Client: What is the target?

Consultant: A YCII-related domain-containing protein from Kazachstania, possibly just one domain of it. The site is mostly helical, mixing hydrophobic and charged side chains.

Client: The target sequence is: MTEWCVVVMDKPGAERKKYGSLHVTGIKPIIKAGILLSGGQINDESNPPKAVGSHLQIRADTKQDVVEMLQNDPFSRYGVWDIDNAIIYRLDCVYRERLDLTL

The starting 66-residue minibinder is: MKSIEERFEEAKKENTIEAFEEFLDDAIEEFRRLLATNGPLYYRLFVEAIELILLLEEEEEEELLN

Here is the predicted structure of the unmutated complex.
């Protein structure tokens, strides 16, 4: 099963904070199943930093599977993620340090 | 043999936190053990089960406060 990197930016006017708890709670089983291998919030370079998107590393058979997975996430359902413009590419991971979920 | 979708439908009929938690445990183990195909289906079912658990927890909290 192949690993994919994802960069998905938020839509203008996205209510990321409103849906953040639902999103984070929903990824817990996805992490446990070995589907989500890494993830985090993308911040811009302003001061203070502003959330502008998400980065994910996802295990999936195809790129289309990744798109469908993203479409089923609460951030897609509630209009946070700009899925149509997501950048998705295959990764042959050489190294990753294990980190526990901090949220 | 019941599909993962049929088992999710059964959990929805039971409609308890325990049924959804049991469904999640089973589905996670099945996906990991089998390196199961159809990752998008499992992703969707995981999200839906969590949403239903959170809804039921809110209902229980409201009942306890009233």
């Amino acid at each position: 099963m192949t690993e994919w990197c994802v960069v998905v930016m938020d839509k203008p006017g996205a209510e990321r904070k409103k849906y953040g708890s639902l999103h984070v709670t929903g990824i817990k089983p996805i992490i446990k199943a070995g589907i989500l291998l890494s993830g985090g919030q993308i911040n811009d370079e302003s001061n203070p930093p502003k959330a502008v998107g998400s980065h994910l590393q996802i295990r999936a058979d195809t790129k289309q599977d990744v798109v469908e997975m993203l479409q089923n996430d609460p951030f897609s359902r509630y209009g946070v993620w700009d899925i149509d413009n997501a950048i998705i590419y295959r990764l042959d991971c050489v190294y990753r340090e294990r980190l526990d979920l901090t949220l | 043999m019941k599909s993962i979708e049929e088992r999710f439908e059964e959990a929805k009929k039971e409609n308890t936190i325990e049924a959804f938690e049991e469904f999640l445990d089973d589905a996670i183990e099945e996906f990991r053990r089998l390196l199961a195909t159809n990752g998008p289906l499992y992703y969707r079912l995981f999200v839906e089960a969590i949403e239903l658990i959170l809804l039921l927890e809110e209902e229980e909290e409201e009942e306890l406060l009233n």

Consultant: Structures and binding changes alike are computed by a model, not measured. Each variant is compared with the parent, the best design so far, and every change is to the binder.

Client: Do arginine 44 to glutamine and isoleucine 50 to phenylalanine make a better or worse binder? In helix 3, Arg44 touches target Asn72, and Ile50 meets target Thr25, Gly26 and Pro29.

Consultant: A far worse one, by prediction, with no reliable pose. The ring may crowd the target helix, though either change could be responsible.

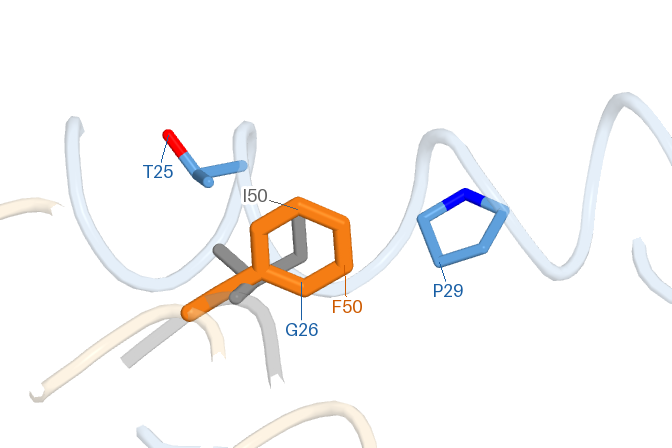
Isoleucine 50 to phenylalanine near target Thr25, Gly26 and Pro29, with old side chains gray, new ones orange and target residues blue. Here and below, any dashes link polar atoms that lie close in one sampled model; only those that persist from model to model count as bonds in the text.

Client: Does tyrosine 43 to phenylalanine with arginine 44 to leucine outperform the parent? Beside Arg44's Asn72 contact, Tyr43 lies against target Ile30, Met69 and Asn72 and hydrogen-bonds to Asp73.

Consultant: No, it is predicted to underperform badly, and its placement is uncertain. Phenylalanine lacks the hydroxyl for Asp73, a plausible cost, but Arg44 is gone too.

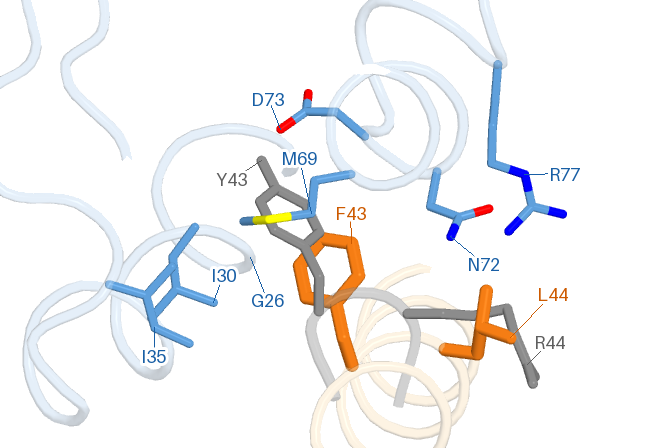
Tyrosine 43 to phenylalanine and arginine 44 to leucine near target Met69, Asn72 and Asp73.

Client: How do proline 40 to leucine and glutamate 51 to tyrosine alter the interaction? In helix 3, Pro40 rests on target Asp65, Glu68 and Met69, and Glu51 forms a salt bridge with target Arg77.

Consultant: The modelled interaction is greatly diminished, without a dependable pose. Leucine may fit poorly where compact proline sits, and tyrosine cannot pair charges.

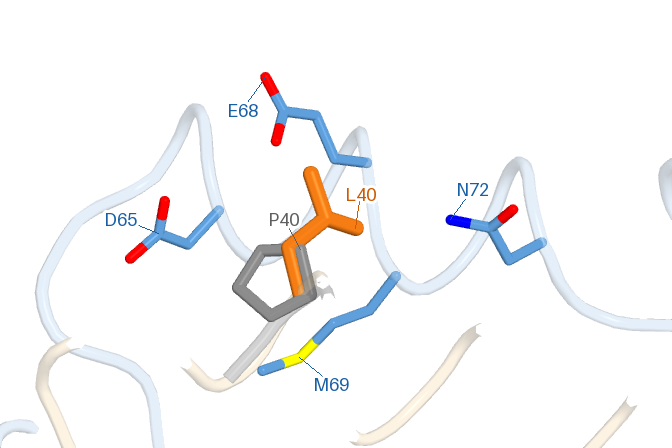
Proline 40 to leucine, overlaid on the parent's pose, near target Asp65, Glu68 and Met69.

Client: Is the binder better or worse with phenylalanine 31 to tyrosine and alanine 36 to glycine? Phe31, in helix 2, contacts target Ala33 and Ile35, while loop residue Ala36 grazes target Met1.

Consultant: Better, as predicted, so this becomes the parent. Tyr31 keeps both contacts, and Gly36 brushes target Met1 and Asp61. Binder Tyr43 gains target Ile35, and binder Glu48 pairs with Arg77. A more flexible loop might help the helices settle.

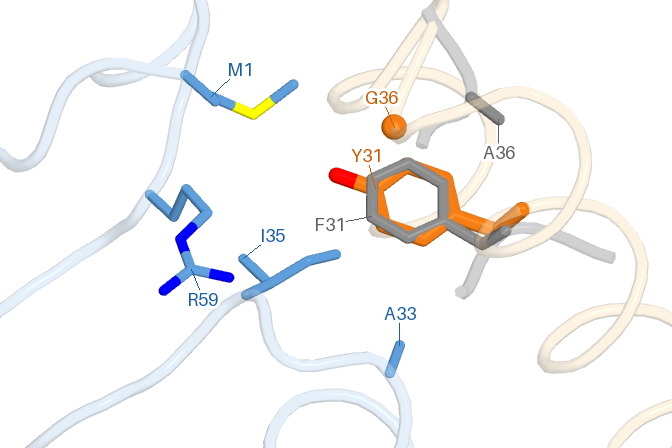
Phenylalanine 31 to tyrosine and alanine 36 to glycine near target Met1, Ala33 and Ile35.

Client: Does glycine 39 to alanine with leucine 54 to phenylalanine beat that parent? At opposite ends of the helix 3 contact face, Gly39 skims target Met69 and Leu54 touches target Thr25.

Consultant: No, they are expected to perform alike, so the parent stays. Ala39 presses on Met69, and Phe54 adds target Ser21 and Leu22. Binder Glu51 hydrogen-bonds to target Tyr78, but Tyr43 loses contacts and Glu48 its salt bridge, perhaps cancelling the gains.

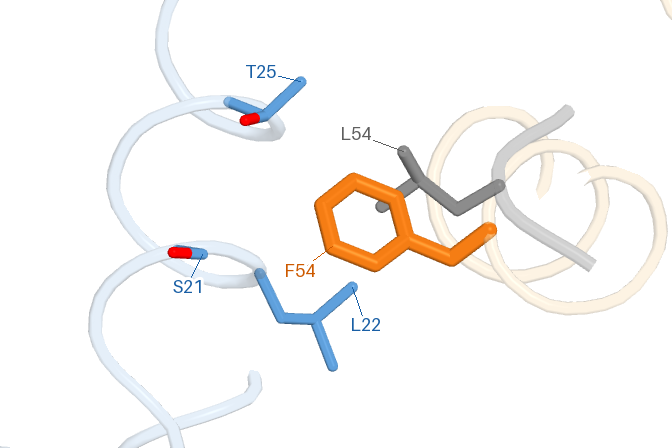
Leucine 54 to phenylalanine near target Ser21, Leu22 and Thr25.

Client: What do leucine 24 to glutamine and glutamate 51 to aspartate do? Leu24, in helix 2, lies on target Pro29; Glu51 meets target Leu22 and Arg77.

Consultant: The predicted interaction is sharply diminished. Gln24 still touches Pro29 and Asp51 still pairs with Arg77, but the Leu22 contact and Glu48's salt bridge disappear. Polar glutamine may suit the proline ring poorly, or aspartate may be too short.

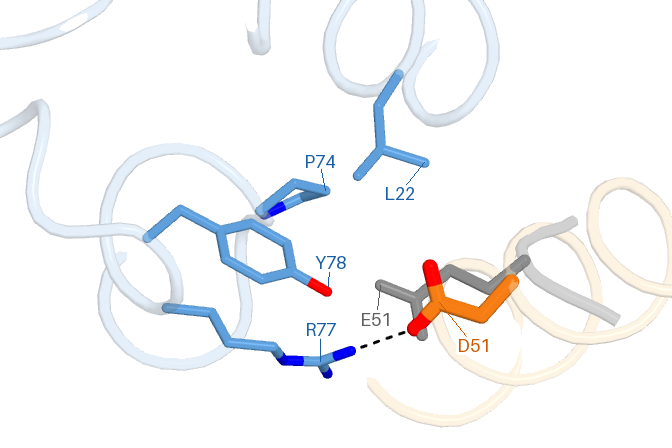
Glutamate 51 to aspartate near target Leu22, Arg77 and Tyr78.

Client: Better or worse with isoleucine 28 to valine and valine 47 to asparagine? Ile28, in helix 2, covers target Pro29, Lys32 and Ala33; Val47, in helix 3, touches target Pro74.

Consultant: Neither; predicted binding stays comparable, and the parent stands. Both replacements keep those contacts, and Glu51 hydrogen-bonds to target Tyr78. Position 47 apparently tolerates a small polar residue.

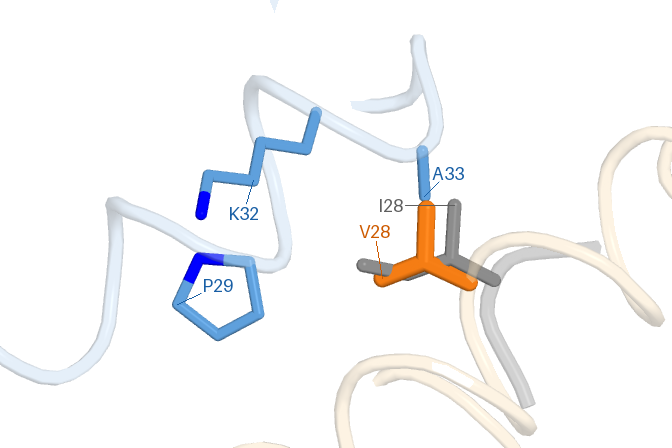
Isoleucine 28 to valine near target Pro29, Lys32 and Ala33.

Client: Does glutamate 51 to leucine with leucine 54 to asparagine outperform the parent? The old residues contact target Leu22 and Arg77, and Thr25, respectively.

Consultant: No, they perform alike in the model, leaving the parent in place. Leu51 lies against Leu22 and Arg77, Asn54 meets Leu22, and binder Val47 reaches Arg77. Packing may make up for the missing salt bridge here.

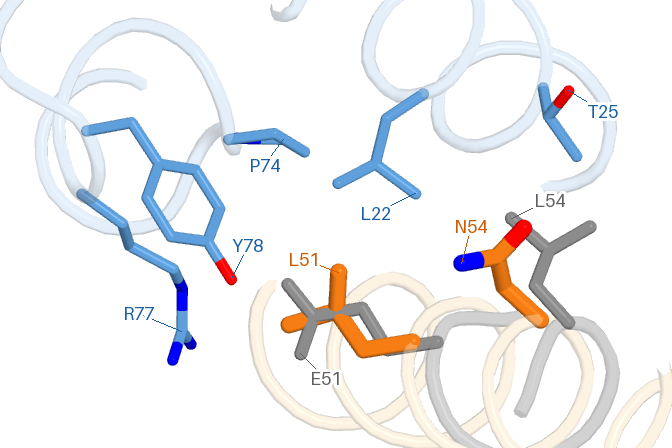
Glutamate 51 to leucine and leucine 54 to asparagine near target Leu22, Thr25 and Arg77.

Client: How do tyrosine 43 to lysine and valine 47 to phenylalanine affect things? Tyr43 sits among target Ile30, Ile35, Met69, Asn72 and Asp73, with Val47 on Pro74.

Consultant: The computed interaction is severely diminished, and no convincing pose emerges. Lysine would put a charge among hydrophobic residues, and phenylalanine may be too bulky.

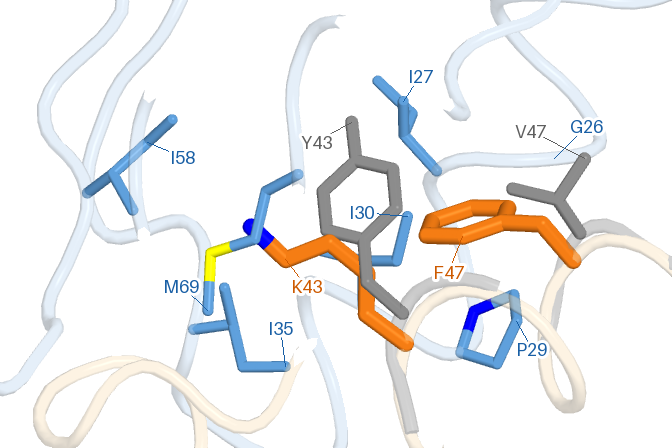
Tyrosine 43 to lysine and valine 47 to phenylalanine, overlaid on the parent's pose, near target Ile30, Ile35 and Met69.

Client: Do isoleucine 28 to valine and leucine 35 to proline give a better or worse binder? Ile28 covers target Pro29, Lys32 and Ala33, and the binder's loop residue Leu35 grazes target Met1.

Consultant: A better one, by prediction, and both carry forward. Val28 keeps its contacts and Pro35 settles against Met1, although Tyr43 loses target Ile35 and Glu48 its salt bridge. Proline may usefully stiffen the loop, but it never appears alone.

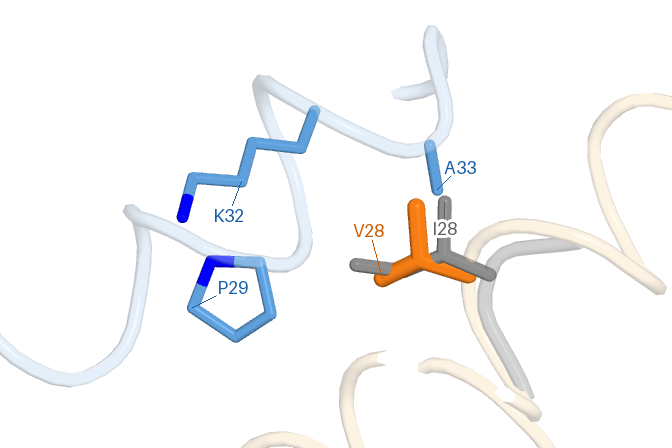
Isoleucine 28 to valine beside target Pro29, Lys32 and Ala33.

Client: Does leucine 24 to isoleucine with valine 47 to threonine outperform that design? The old residues touch target Pro29 and Pro74, respectively.

Consultant: Yes, it is predicted to, and becomes the parent. Both contacts persist, and Thr47, valine-sized but with a hydroxyl, hydrogen-bonds to the target's Asn72 backbone. Binder Glu51 hydrogen-bonds to Tyr78 and Leu54 gains Leu22, while Pro35 leaves Met1. Helix 3 may be seated better, though either change could contribute.

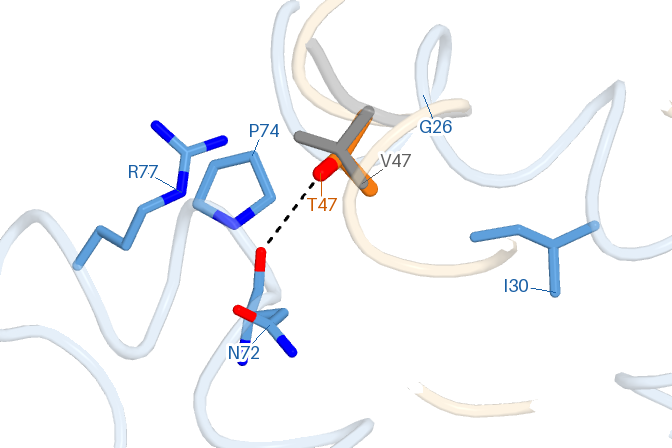
Valine 47 to threonine near target Asn72 and Pro74.

Client: What is the effect of tyrosine 43 to phenylalanine and glutamate 51 to arginine? Tyr43 hydrogen-bonds to target Asp73; Glu51 engages target Leu22, Arg77 and Tyr78.

Consultant: The predicted interaction is greatly diminished. Phe43 keeps the packing without the hydrogen bond, and Arg51 brings positive charge near Arg77, probably repelling it. Thr47's backbone bond and Leu54's Leu22 contact also go.

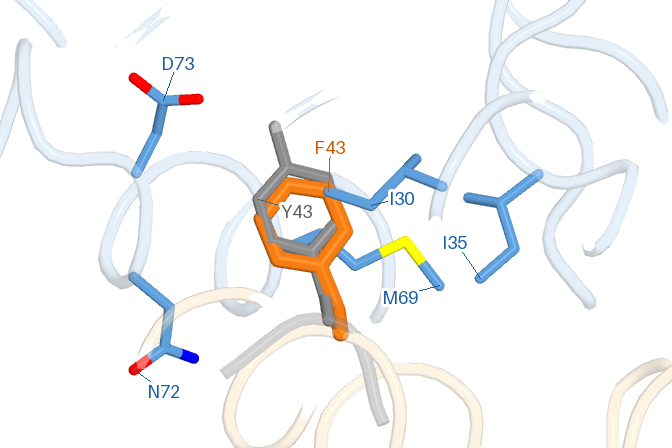
Tyrosine 43 to phenylalanine near target Ile30, Met69 and Asp73.

Client: Better or worse with isoleucine 24 to valine and phenylalanine 46 to arginine? Ile24 touches target Pro29, and Phe46, in helix 3, covers target Pro29, Ile30 and Ala33.

Consultant: Far worse, the model suggests, with no trustworthy placement. A charge on that hydrophobic patch seems likelier to blame than the smaller valine.

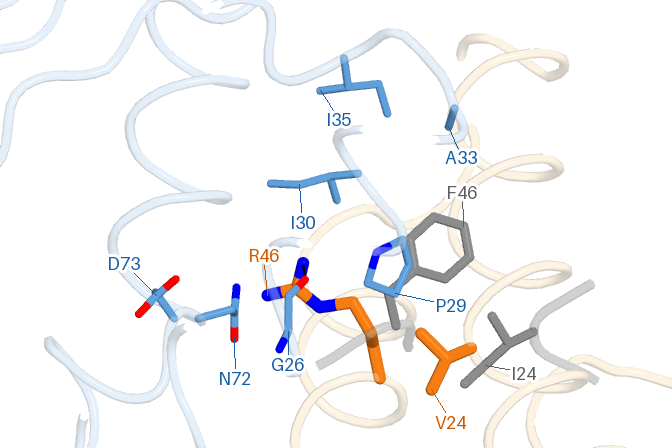
Phenylalanine 46 to arginine and isoleucine 24 to valine near target Pro29, Ile30 and Ala33.

Client: Does arginine 32 to glutamine with glutamate 51 to leucine beat the parent? Binder Arg32, in helix 2, touches target Ala33 and hydrogen-bonds to the target's Lys32 backbone; Glu51 engages Leu22, Arg77 and Tyr78.

Consultant: No, it is expected to underperform. Gln32 preserves both contacts, but Leu51 only skims Leu22 and Arg77, and binder residues 28, 47 and 54 lose contacts. Leu51 is tolerated alongside Asn54 in an earlier parent, so its cost may depend on context.

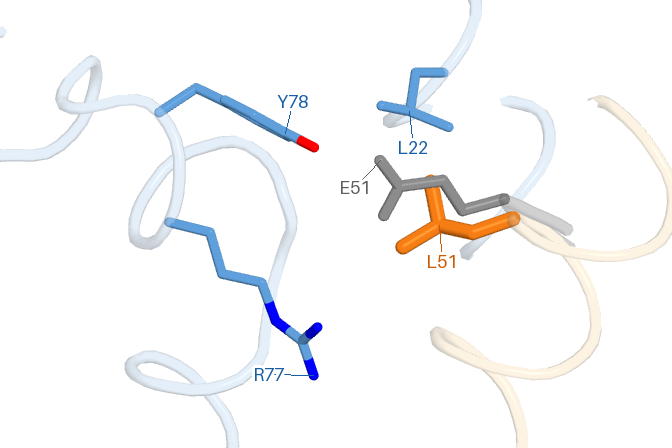
Glutamate 51 to leucine near target Leu22, Arg77 and Tyr78.

Client: How do valine 28 to tyrosine and leucine 54 to methionine alter the interaction? Val28 meets target Pro29 and Lys32, and Leu54 meets target Leu22 and Thr25.

Consultant: It is diminished in the prediction. Met54 adds Ser21, while Tyr28 trades Pro29 for Ala33, and binder Ile24 and Arg32 lose their contacts. The large ring may push helix 2 away.

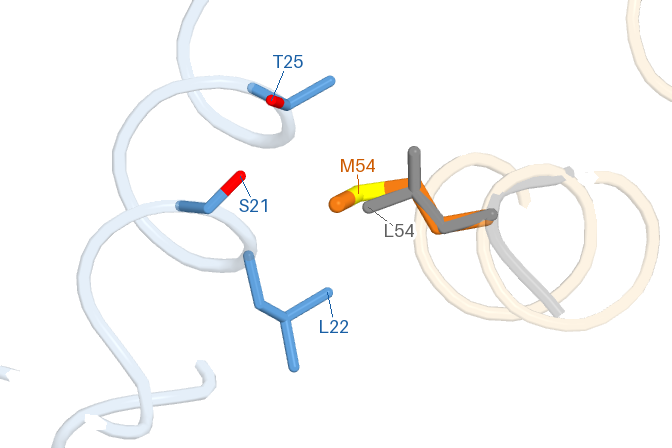
Leucine 54 to methionine near target Ser21, Leu22 and Thr25.

Client: Better or worse with leucine 54 to phenylalanine and glutamate 61 to arginine? Leu54 touches target Leu22 and Thr25; binder Glu61, further along helix 3, has no stable target contact.

Consultant: Neither; modelled binding is comparable, so the parent stays. Phe54 adds Ser21, Arg61 stays unengaged, and binder Ile50 loses Pro29. Extra bulk at this edge seems to buy little.

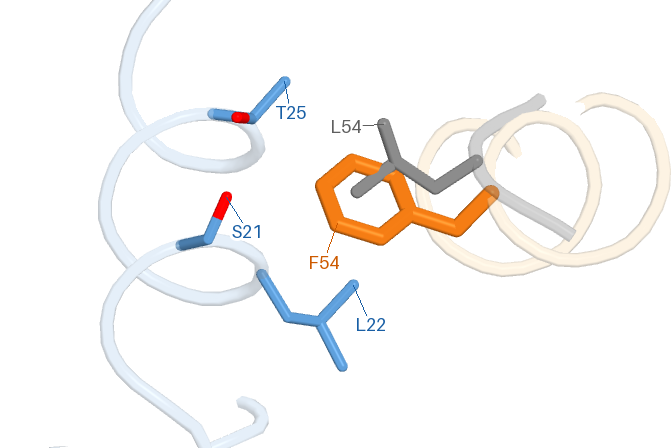
Leucine 54 to phenylalanine beside target Ser21, Leu22 and Thr25.

Client: Does threonine 47 to asparagine with isoleucine 50 to valine outperform the parent? Thr47 engages target Pro74 and the Asn72 backbone; Ile50 covers target Thr25, Gly26 and Pro29.

Consultant: No, they are predicted to perform alike, and the parent remains. Asn47 keeps only Pro74, Val50 loses Pro29, and Glu51 no longer packs against Tyr78. Threonine's hydrogen bond therefore looks dispensable.

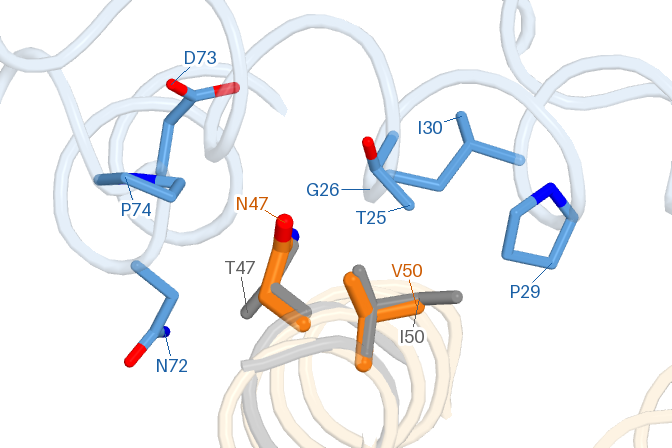
Threonine 47 to asparagine and isoleucine 50 to valine near target Thr25, Pro29, Asn72 and Pro74.

Client: Which design is best overall?

Consultant: The one carrying Ile24, Val28, Tyr31, Pro35, Gly36 and Thr47. Its modelled interface is confident, and it is predicted to bind far better than the start: MKSIEERFEEAKKENTIEAFEEFIDDAVEEYRRLPGTNGPLYYRLFTEAIELILLLEEEEEEELLN

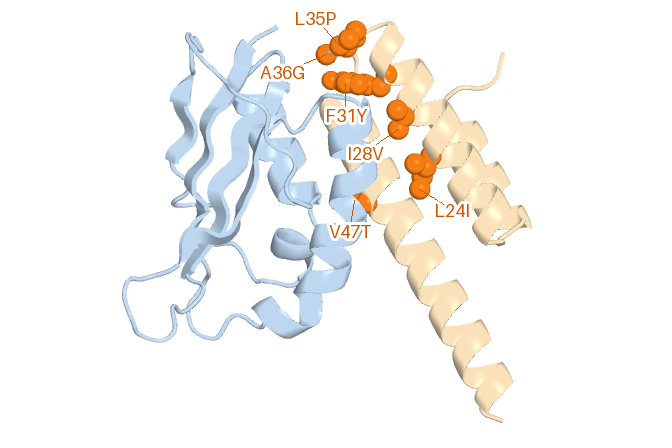
The final complex, with target pale blue, binder pale orange and side chains differing from the start as orange spheres.

Client: What does this target want from a binder?

Consultant: The changes come in pairs, so individual preferences are inferences. On helix 3, the predictions favor compact Pro40 against target Met69, Tyr43 bonding to Asp73, Arg44 beside Asn72 and Phe46 on the patch around Ile30. They favor a small residue at 47, isoleucine or valine at 50, and Glu51 facing Arg77 and Tyr78. Position 54 is forgiving.

On helix 2, they favor branched hydrophobic residues at 24 and 28 against target Pro29, Tyr31 over Ala33 and Ile35, and Arg32 reaching the Lys32 backbone, followed by Pro35 and Gly36 in the binder's loop.

They argue against losing Tyr43's hydroxyl, placing positive charge at 43, 46 or 51, and putting large rings at 28, 47 or 50.